# Tuning a minibinder against an Rrf2 family repressor

The target was an Rrf2 family nitric oxide-sensitive transcriptional repressor from Verrucomicrobiae. Its binding site combined a helical surface, bearing nonpolar and basic side chains, with a loop rich in glycine and arginine.

Target sequence: MRLSLFSDYSLRVLMFAALKGEAFSLSEVAEAYSISRHHLVKVVNYLAKLGYLETRRGRGGGISLGMPAEEIRIGMVVRRTEDSPIIVECFDPQHNTCPINGSCRLKGALAQAVNAFYETLDRHTLSDLVAGNAGAGMKKQLLPKD

The binder had 69 residues, arranged as two helices joined by an acidic loop.

Starting sequence: GSPFELFDKYDELFEKLFELLKDDYKEFVKKFYKENGEDDDEESDEEIEEDFMFILFEIFMELLEALQQ

Structure prediction before any mutation:
């Protein structure tokens, strides 16, 4: 199973925002992760529309968290940044041609696994991810002495 | 999938448009500051360029969505 690049970048930008603790530029986060600004502009735009980020134009503007990090559930971020977690065709009701769809035990087992994946992630907030010694380590790597 | 799969298909075009237009945009904004007596509040080149990237992205997505009609 693989998260999309969009979800991966979304989580990275959110962690950077939480570690920074103040407004930052697109260039700062792009350089920190060695990701092009053009790939991150779409991520920042979308996360701002969702309220996870806030963007401000003009002098002294930039990007910052749009809500408290302790209110950002990781599983919810992934749900909202994945188009659909379609592991198999039978999760797509519009394109499912499986003749046993109504009684398929495999479909049921996969649905439970997908739910458990998101439930596991939702035990963590963005604040949890950046706390403690792990957060100090990430901050040192990403924000090496502005 | 990404919600921006259409953008990903055309991201090289977006990059080219950004590079082509960014200097003209910066010059326009600086002229605006001068003409409105706002030199003291002038954004840096980097701030202007970043604002432009977000503005162009929004326009570009509207155009791509229109082409899908």
């Amino acid at each position: 199973m693989r998260l999309s690049l969009f979800s991966d970048y979304s989580l990275r930008v959110l962690m950077f925002a939480a570690l920074k603790g103040e407004a930052f530029s697109l260039s700062e986060v792009a350089e920190a992760y060695s990701i092009s600004r053009h790939h991150l502009v779409k991520v920042v735009n979308y996360l701002a529309k969702l309220g996870y980020l806030e963007t401000r134009r003009g002098r002294g503007g930039g990007i910052s968290l749009g809500m408290p990090a302790e209110e950002i559930r990781i599983g919810m971020v992934v749900r909202r940044t994945e188009d659909s977690p379609i592991i198999v065709e039978c999760f797509d009701p519009q394109h499912n041609t499986c003749p046993i769809n109504g009684s398929c035990r495999l479909k049921g087992a996969l649905a439970q696994a997908v739910n458990a994946f998101y439930e596991t992630l939702d035990r963590h907030t963005l604040s949890d991810l950046v706390a403690g010694n792990a957060g100090a380590g990430m901050k040192k790597q990403l924000l090496p002495k502005d | 999938g990404s919600p921006f799969e259409l953008f990903d298909k055309y991201d090289e075009l977006f990059e080219k448009l950004f590079e082509l237009l960014k200097d003209d945009y910066k010059e326009f904004v600086k002229k605006f500051y001068k003409e409105n007596g706002e030199d003291d509040d002038e954004e840096s080149d980097e701030e202007i360029e970043e604002d432009f990237m977000f503005i162009l992205f929004e326009i570009f997505m509207e155009l791509l969505e229109a082409l899908q009609q």

All structures and binding effects here were computed, and only experiments could confirm them. Each mutant was built from and compared with the parent sequence, meaning the best design up to that point.

## 1. Met53 to Trp

Against the parent sequence, Met53 to Trp was predicted to give a far poorer binder. Met53, in the binder's second helix, had rested against target Arg37, His38 and Val41. The mutant could not be placed reliably, perhaps because a rigid indole did not fit where a flexible chain had.

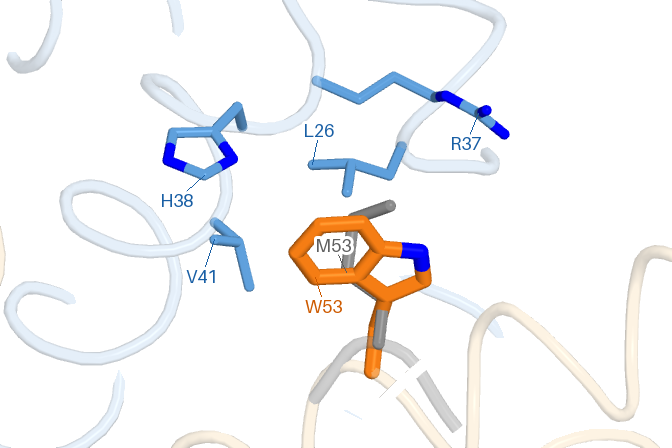
Met53 to Trp, with the old side chain gray, the new one orange, and target Leu26, Arg37, His38 and Val41 blue. Throughout, dashed lines are the polar contacts of just the one model drawn; the text counts only contacts that most of the models share.

## 2. Glu47 to Gln and Phe57 to Met

With Glu47 to Gln and Phe57 to Met in the second helix, predicted affinity held about steady, and neither was kept. Gln47 lost the glutamate's hydrogen bond to the backbone of target Gly60, while Met57 still covered target Val41, Lys42 and Asn45. New contacts, including a salt bridge from binder Asp11 to target Lys42, may have offset the losses.

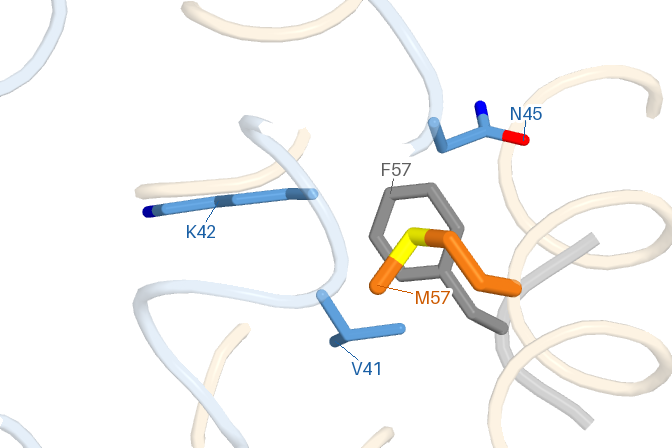
Phe57 to Met beside target Val41, Lys42 and Asn45.

## 3. Phe18 to Leu and Ile55 to Leu

Introduced together, Phe18 to Leu and Ile55 to Leu produced a loss in modelled binding. Phe18, in the first helix, had only grazed target Arg37 and His38, while Ile55 had leaned on target Arg57. No dependable complex emerged, and neither replacement could be blamed alone.

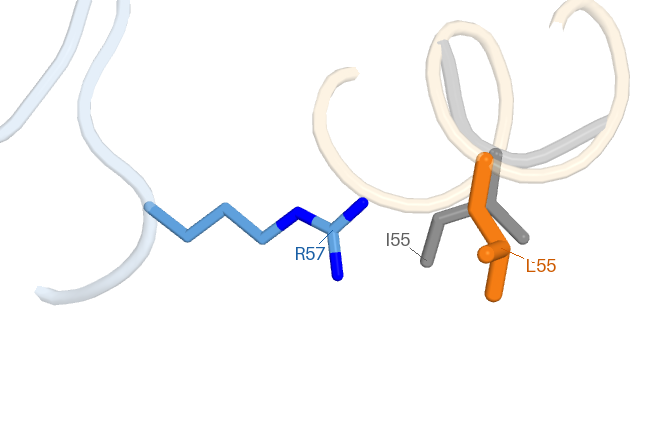
Ile55 to Leu beside target Arg57.

## 4. Asp8 to Glu and Glu50 to Lys

The Asp8 to Glu and Glu50 to Lys mutant was dropped, with far worse predicted binding and an uncertain position on the target. Binder Asp8 had formed a salt bridge with target Lys42, and Glu50 had hydrogen-bonded to the backbone of target Leu26 and Ser27. Lysine cannot accept such bonds, a plausible cause, although lengthening residue 8 may have contributed.

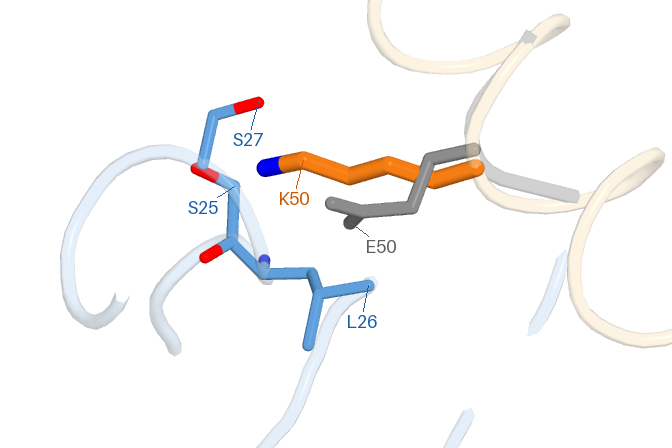
Glu50 to Lys, overlaid on the parent's pose, beside target Ser25, Leu26 and Ser27.

## 5. Phe54 to His

Phe54 to His was predicted to leave the binder poorer than its parent. From the second helix, Phe54 had nestled against target Leu26, Val41 and Val44. The smaller, more polar histidine lost touch with Val41, suggesting a weaker match to this hydrophobic patch.

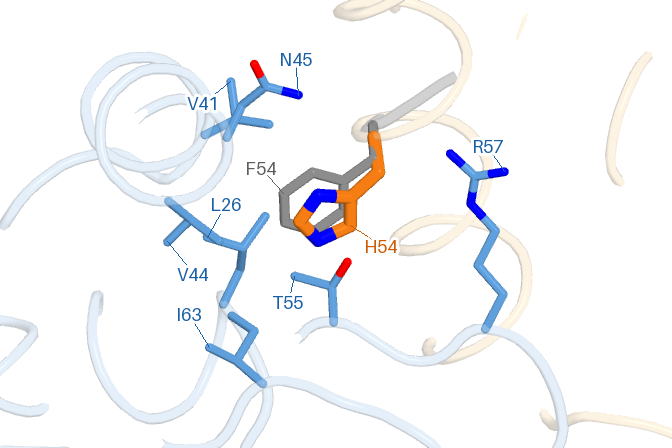
Phe54 to His among target residues including Leu26, Val41 and Val44.

## 6. Phe4 to Tyr

Phe4 to Tyr modified the first helix, and computed affinity rose. The ring kept its contacts with target Phe6, Lys42 and Tyr46, and the tyrosine added a hydrogen bond to target Asn45. Gaining a polar partner without sacrificing packing probably explained the improvement. This mutant became the parent sequence.

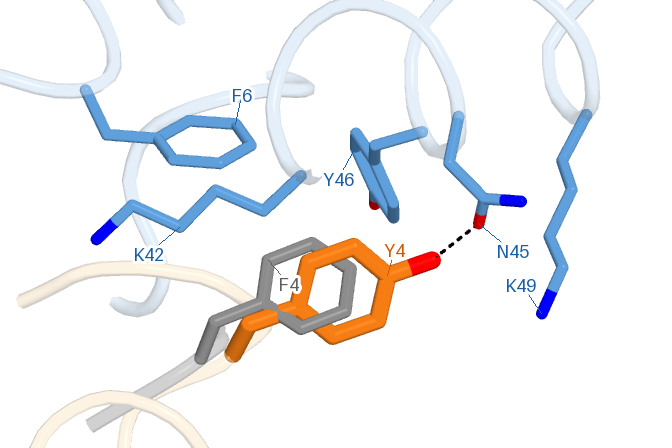
Phe4 to Tyr among target Phe6, Lys42, Asn45, Tyr46 and Lys49.

## 7. Glu15 to Gln and Glu49 to Asp

In the new parent, Glu15 to Gln and Glu49 to Asp reduced predicted binding. Gln15 still lay against target His38, but Asp49, in the second helix, lost the glutamate's salt bridge to target Arg37. The shorter acid may have lacked the reach, though it was not tested alone.

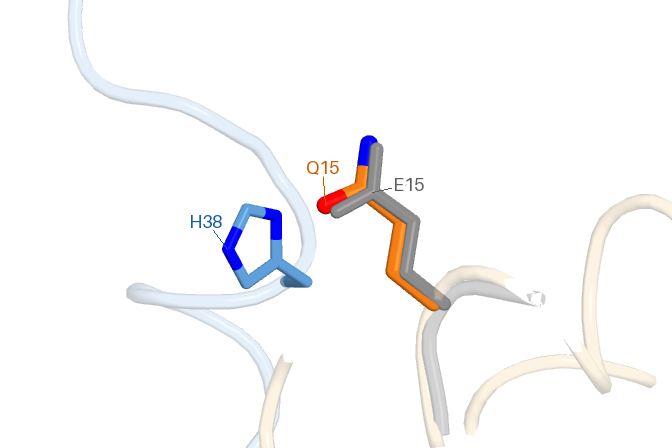
Glu15 to Gln beside target His38.

## 8. Ile55 to Arg

The Ile55 to Arg mutant was set aside, as it was expected to bind worse. Packing against target Arg57 gave way to two positive charges lying close together, which probably repelled each other. Binder Asp51 also lost its hydrogen bond to the backbone of target Gly58.

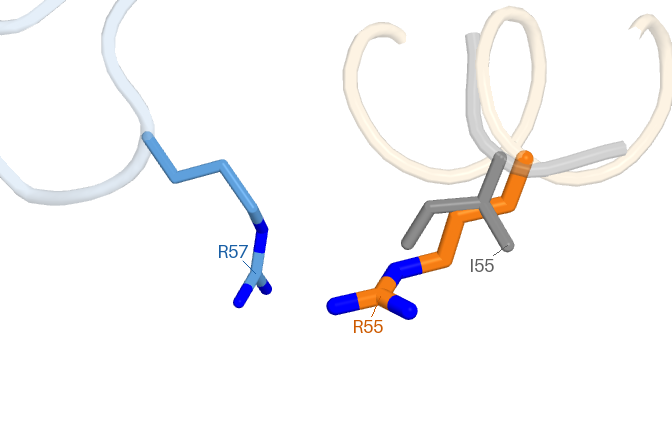
Ile55 to Arg beside target Arg57.

## 9. Glu50 to Phe

Against the parent sequence, Glu50 to Phe was predicted to yield a much poorer binder. The ring touched target Leu26, Gly62 and Ile63 but gave up the backbone hydrogen bonds to target Leu26 and Ser27. Binder Phe54 also came away from Leu26. Nonpolar contact apparently could not substitute for the carboxylate.

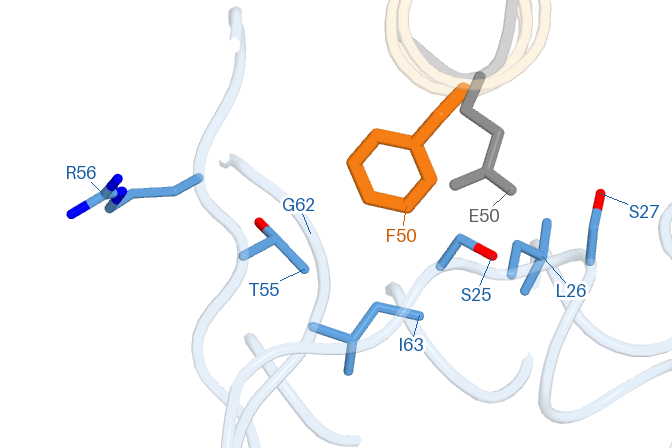
Glu50 to Phe among target residues including Leu26, Ser27, Gly62 and Ile63.

## 10. Pro3 to Ala and Glu43 to Tyr

The binder received Pro3 to Ala and Glu43 to Tyr, and its predicted affinity increased, so both were carried forward. Ala3, in the first helix, shed the proline's contacts with target Phe6, Tyr46 and Thr81. In the binder's loop, Tyr43 still lay against target Gly58 and Arg59 but lost the hydrogen bond to the Gly58 backbone. These contacts did not explain the gain, and neither replacement could be credited separately.

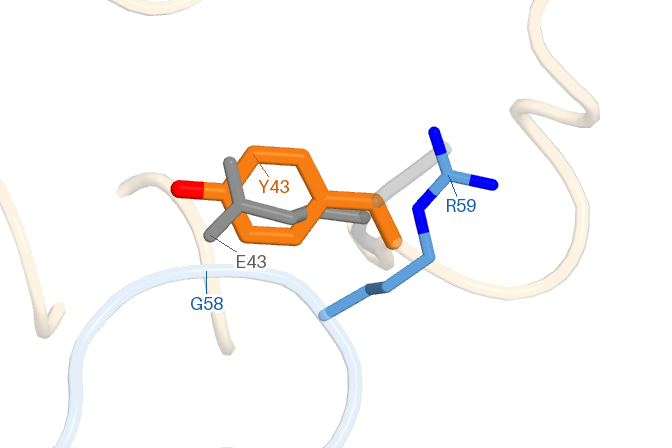
Glu43 to Tyr beside target Gly58 and Arg59.

## 11. Glu58 to Arg

Introduced into the second helix, Glu58 to Arg produced a loss in computed binding. The glutamate had formed a salt bridge with target Arg57. Arginine put a positive charge there instead, presumably turning attraction into repulsion.

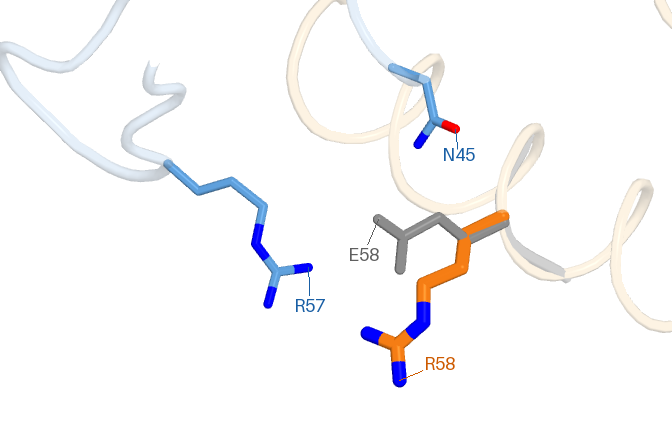
Glu58 to Arg beside target Asn45 and Arg57.

## 12. Glu42 to Asp

The Glu42 to Asp mutant brought no clear gain or loss in predicted binding and was not retained. This binder loop residue went from skimming target Arg59 and Gly60 to forming a salt bridge with Arg59. An ion pair between loops may have been worth little in competition with water.

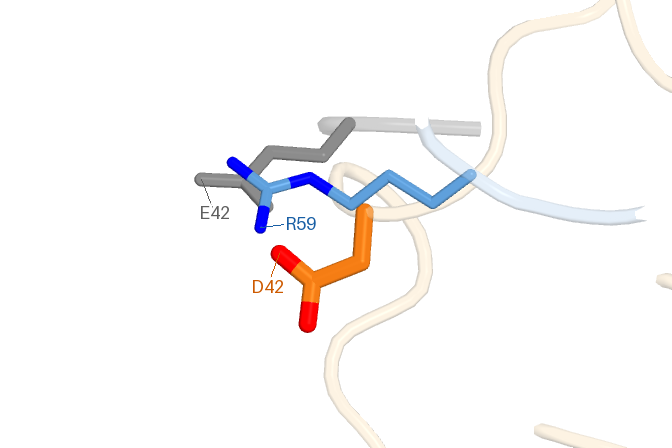
Glu42 to Asp beside target Arg59.

## 13. Phe54 to Asp and Ile55 to Tyr

Together, Phe54 to Asp and Ile55 to Tyr were predicted to make the binder far poorer, with no trustworthy bound arrangement. A charge was probably costly where the ring had met target Leu26, Val41 and Val44. The bulkier tyrosine may also have disturbed packing against target Arg57.

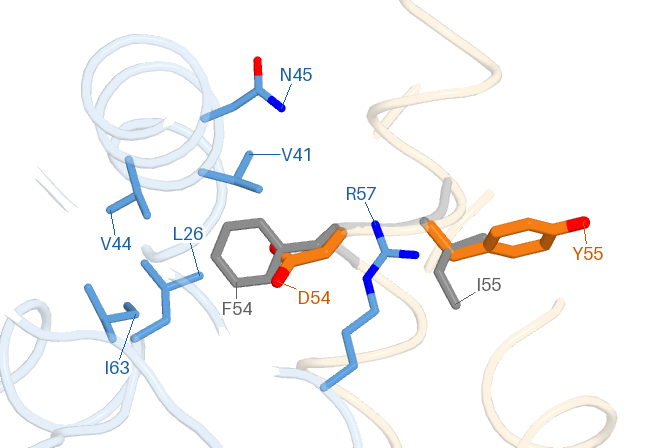
Phe54 to Asp and Ile55 to Tyr, overlaid on the parent's pose, near target Leu26, Val41, Val44 and Arg57.

## 14. Asp11 to Asn and Phe54 to Tyr

With Asp11 to Asn and Phe54 to Tyr, modelled affinity fell sharply. Binder residue 11, in the first helix, shifted from brushing target His39 to resting on target His38. Tyr54 kept target Val41 and Val44 but lost Leu26. Its hydroxyl may have suited the nonpolar patch badly, although the replacements were not separated.

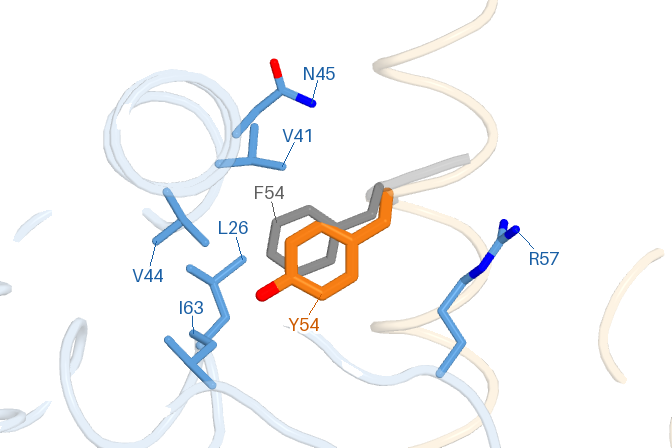
Phe54 to Tyr among target residues including Leu26, Val41 and Val44.

## 15. Phe7 to Gln and Tyr33 to Trp

Placed in the first helix, Phe7 to Gln and Tyr33 to Trp caused a large loss in predicted binding. Phe7 had pressed against target Lys42, which Gln7 scarcely reached. Losing that ring was a plausible cause. Binder residue 33 had no lasting target contact in either form, but tryptophan might have affected the fold.

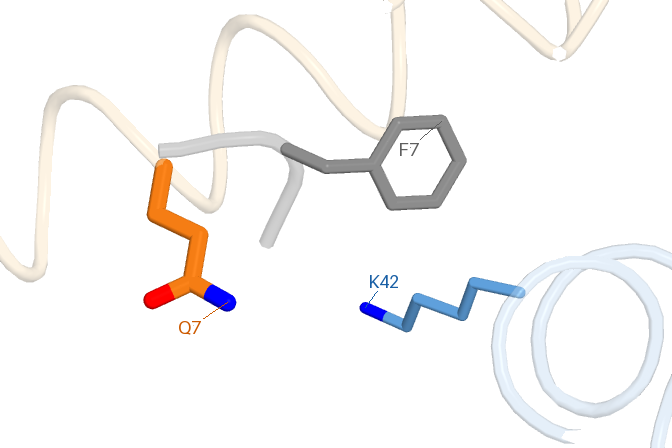
Phe7 to Gln beside target Lys42, with the parent binder overlaid on the mutant's pose.

## 16. Asp39 to Gln

The Asp39 to Gln mutant was expected to bind about as well as its parent and was not kept. This binder loop position had no persistent target partner, and glutamine only brushed target Arg59, consistent with a peripheral role.

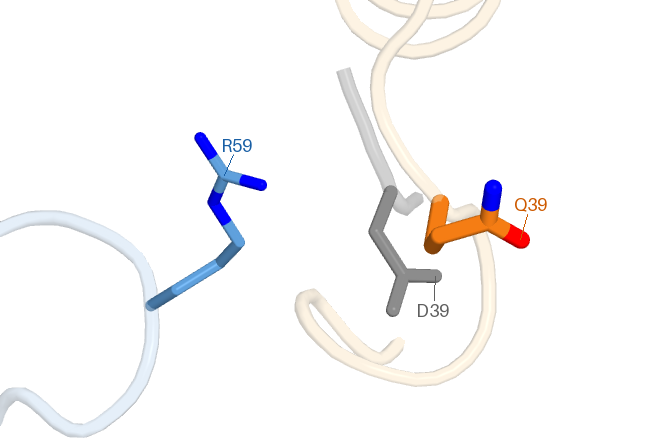
Asp39 to Gln near target Arg59.

## 17. Phe54 to Trp

Against the parent sequence, Phe54 to Trp was predicted to give a poorer binder. Tryptophan retained target Leu26, Val41 and Val44 and also reached Asn45 and Ile63. Broader contact did not help, perhaps because the patch matched the size and shape of phenylalanine more closely.

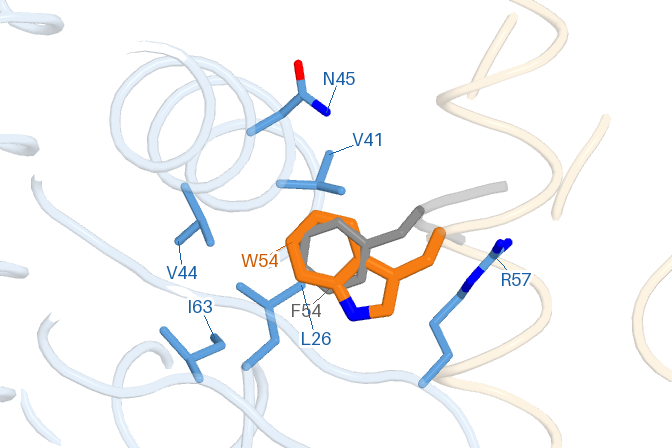
Phe54 to Trp among target Leu26, Val41, Val44, Asn45, Arg57 and Ile63.

## 18. Phe7 to Tyr

Phe7 to Tyr altered the first helix, and predicted affinity rose, so the replacement was kept. The ring stayed against target Lys42 while the side chain gained a hydrogen bond to the backbone of target His38. Binder Asp11 also settled against His38. As at position 4, the benefit probably came from adding a hydrogen bond while preserving packing.

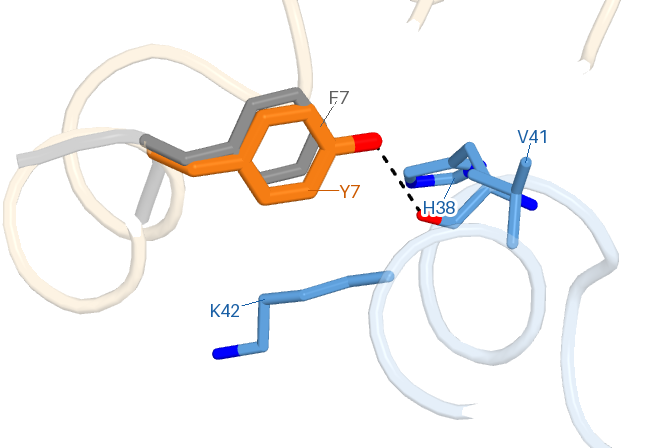
Phe7 to Tyr beside target His38, Val41 and Lys42.

## The final design

The best design carried Pro3 to Ala, Phe4 to Tyr, Phe7 to Tyr and Glu43 to Tyr. It was predicted to bind far better than the starting design, with a confidently modelled interface.

Final sequence: GSAYELYDKYDELFEKLFELLKDDYKEFVKKFYKENGEDDDEYSDEEIEEDFMFILFEIFMELLEALQQ

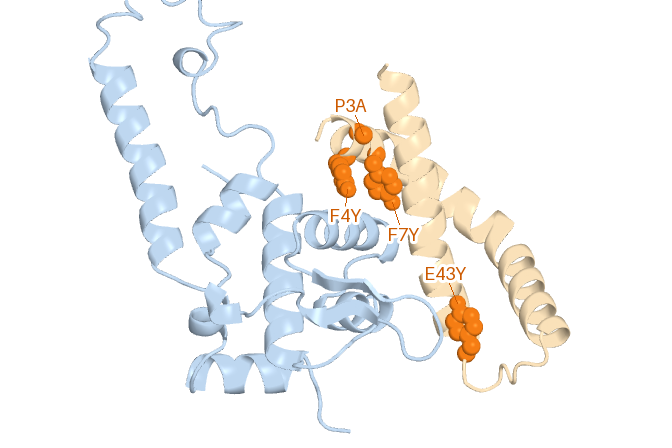
The final complex, with the target pale blue, the binder pale orange, and side chains that differ from the start as orange spheres.

## What this target wants from a binder

On the binder's second helix, the predictions favored nonpolar side chains of the original size: Phe54 against target Leu26, Val41 and Val44, and Met53 against target Arg37 and Val41. Binder Phe57 extended that surface, though methionine was tolerated there in a double mutant. Glu50 supplied a carboxylate for the backbone of target Leu26 and Ser27, while binder Asp51, Ile55 and Glu58 gave target Arg57 acidic and nonpolar neighbors.

On the first helix, the predictions favored tyrosines at positions 4 and 7, which combined packing against target Lys42 with hydrogen bonds to target Asn45 and the His38 backbone, respectively. Binder Asp8 paired with the same lysine. The binder's loop was more permissive, and Tyr43 was favored there in combination with Ala3.

The models argued against positive charge at binder positions 55 and 58, a bulky ring at 53, removal of the acid at 50, and a larger or more polar residue than phenylalanine at 54.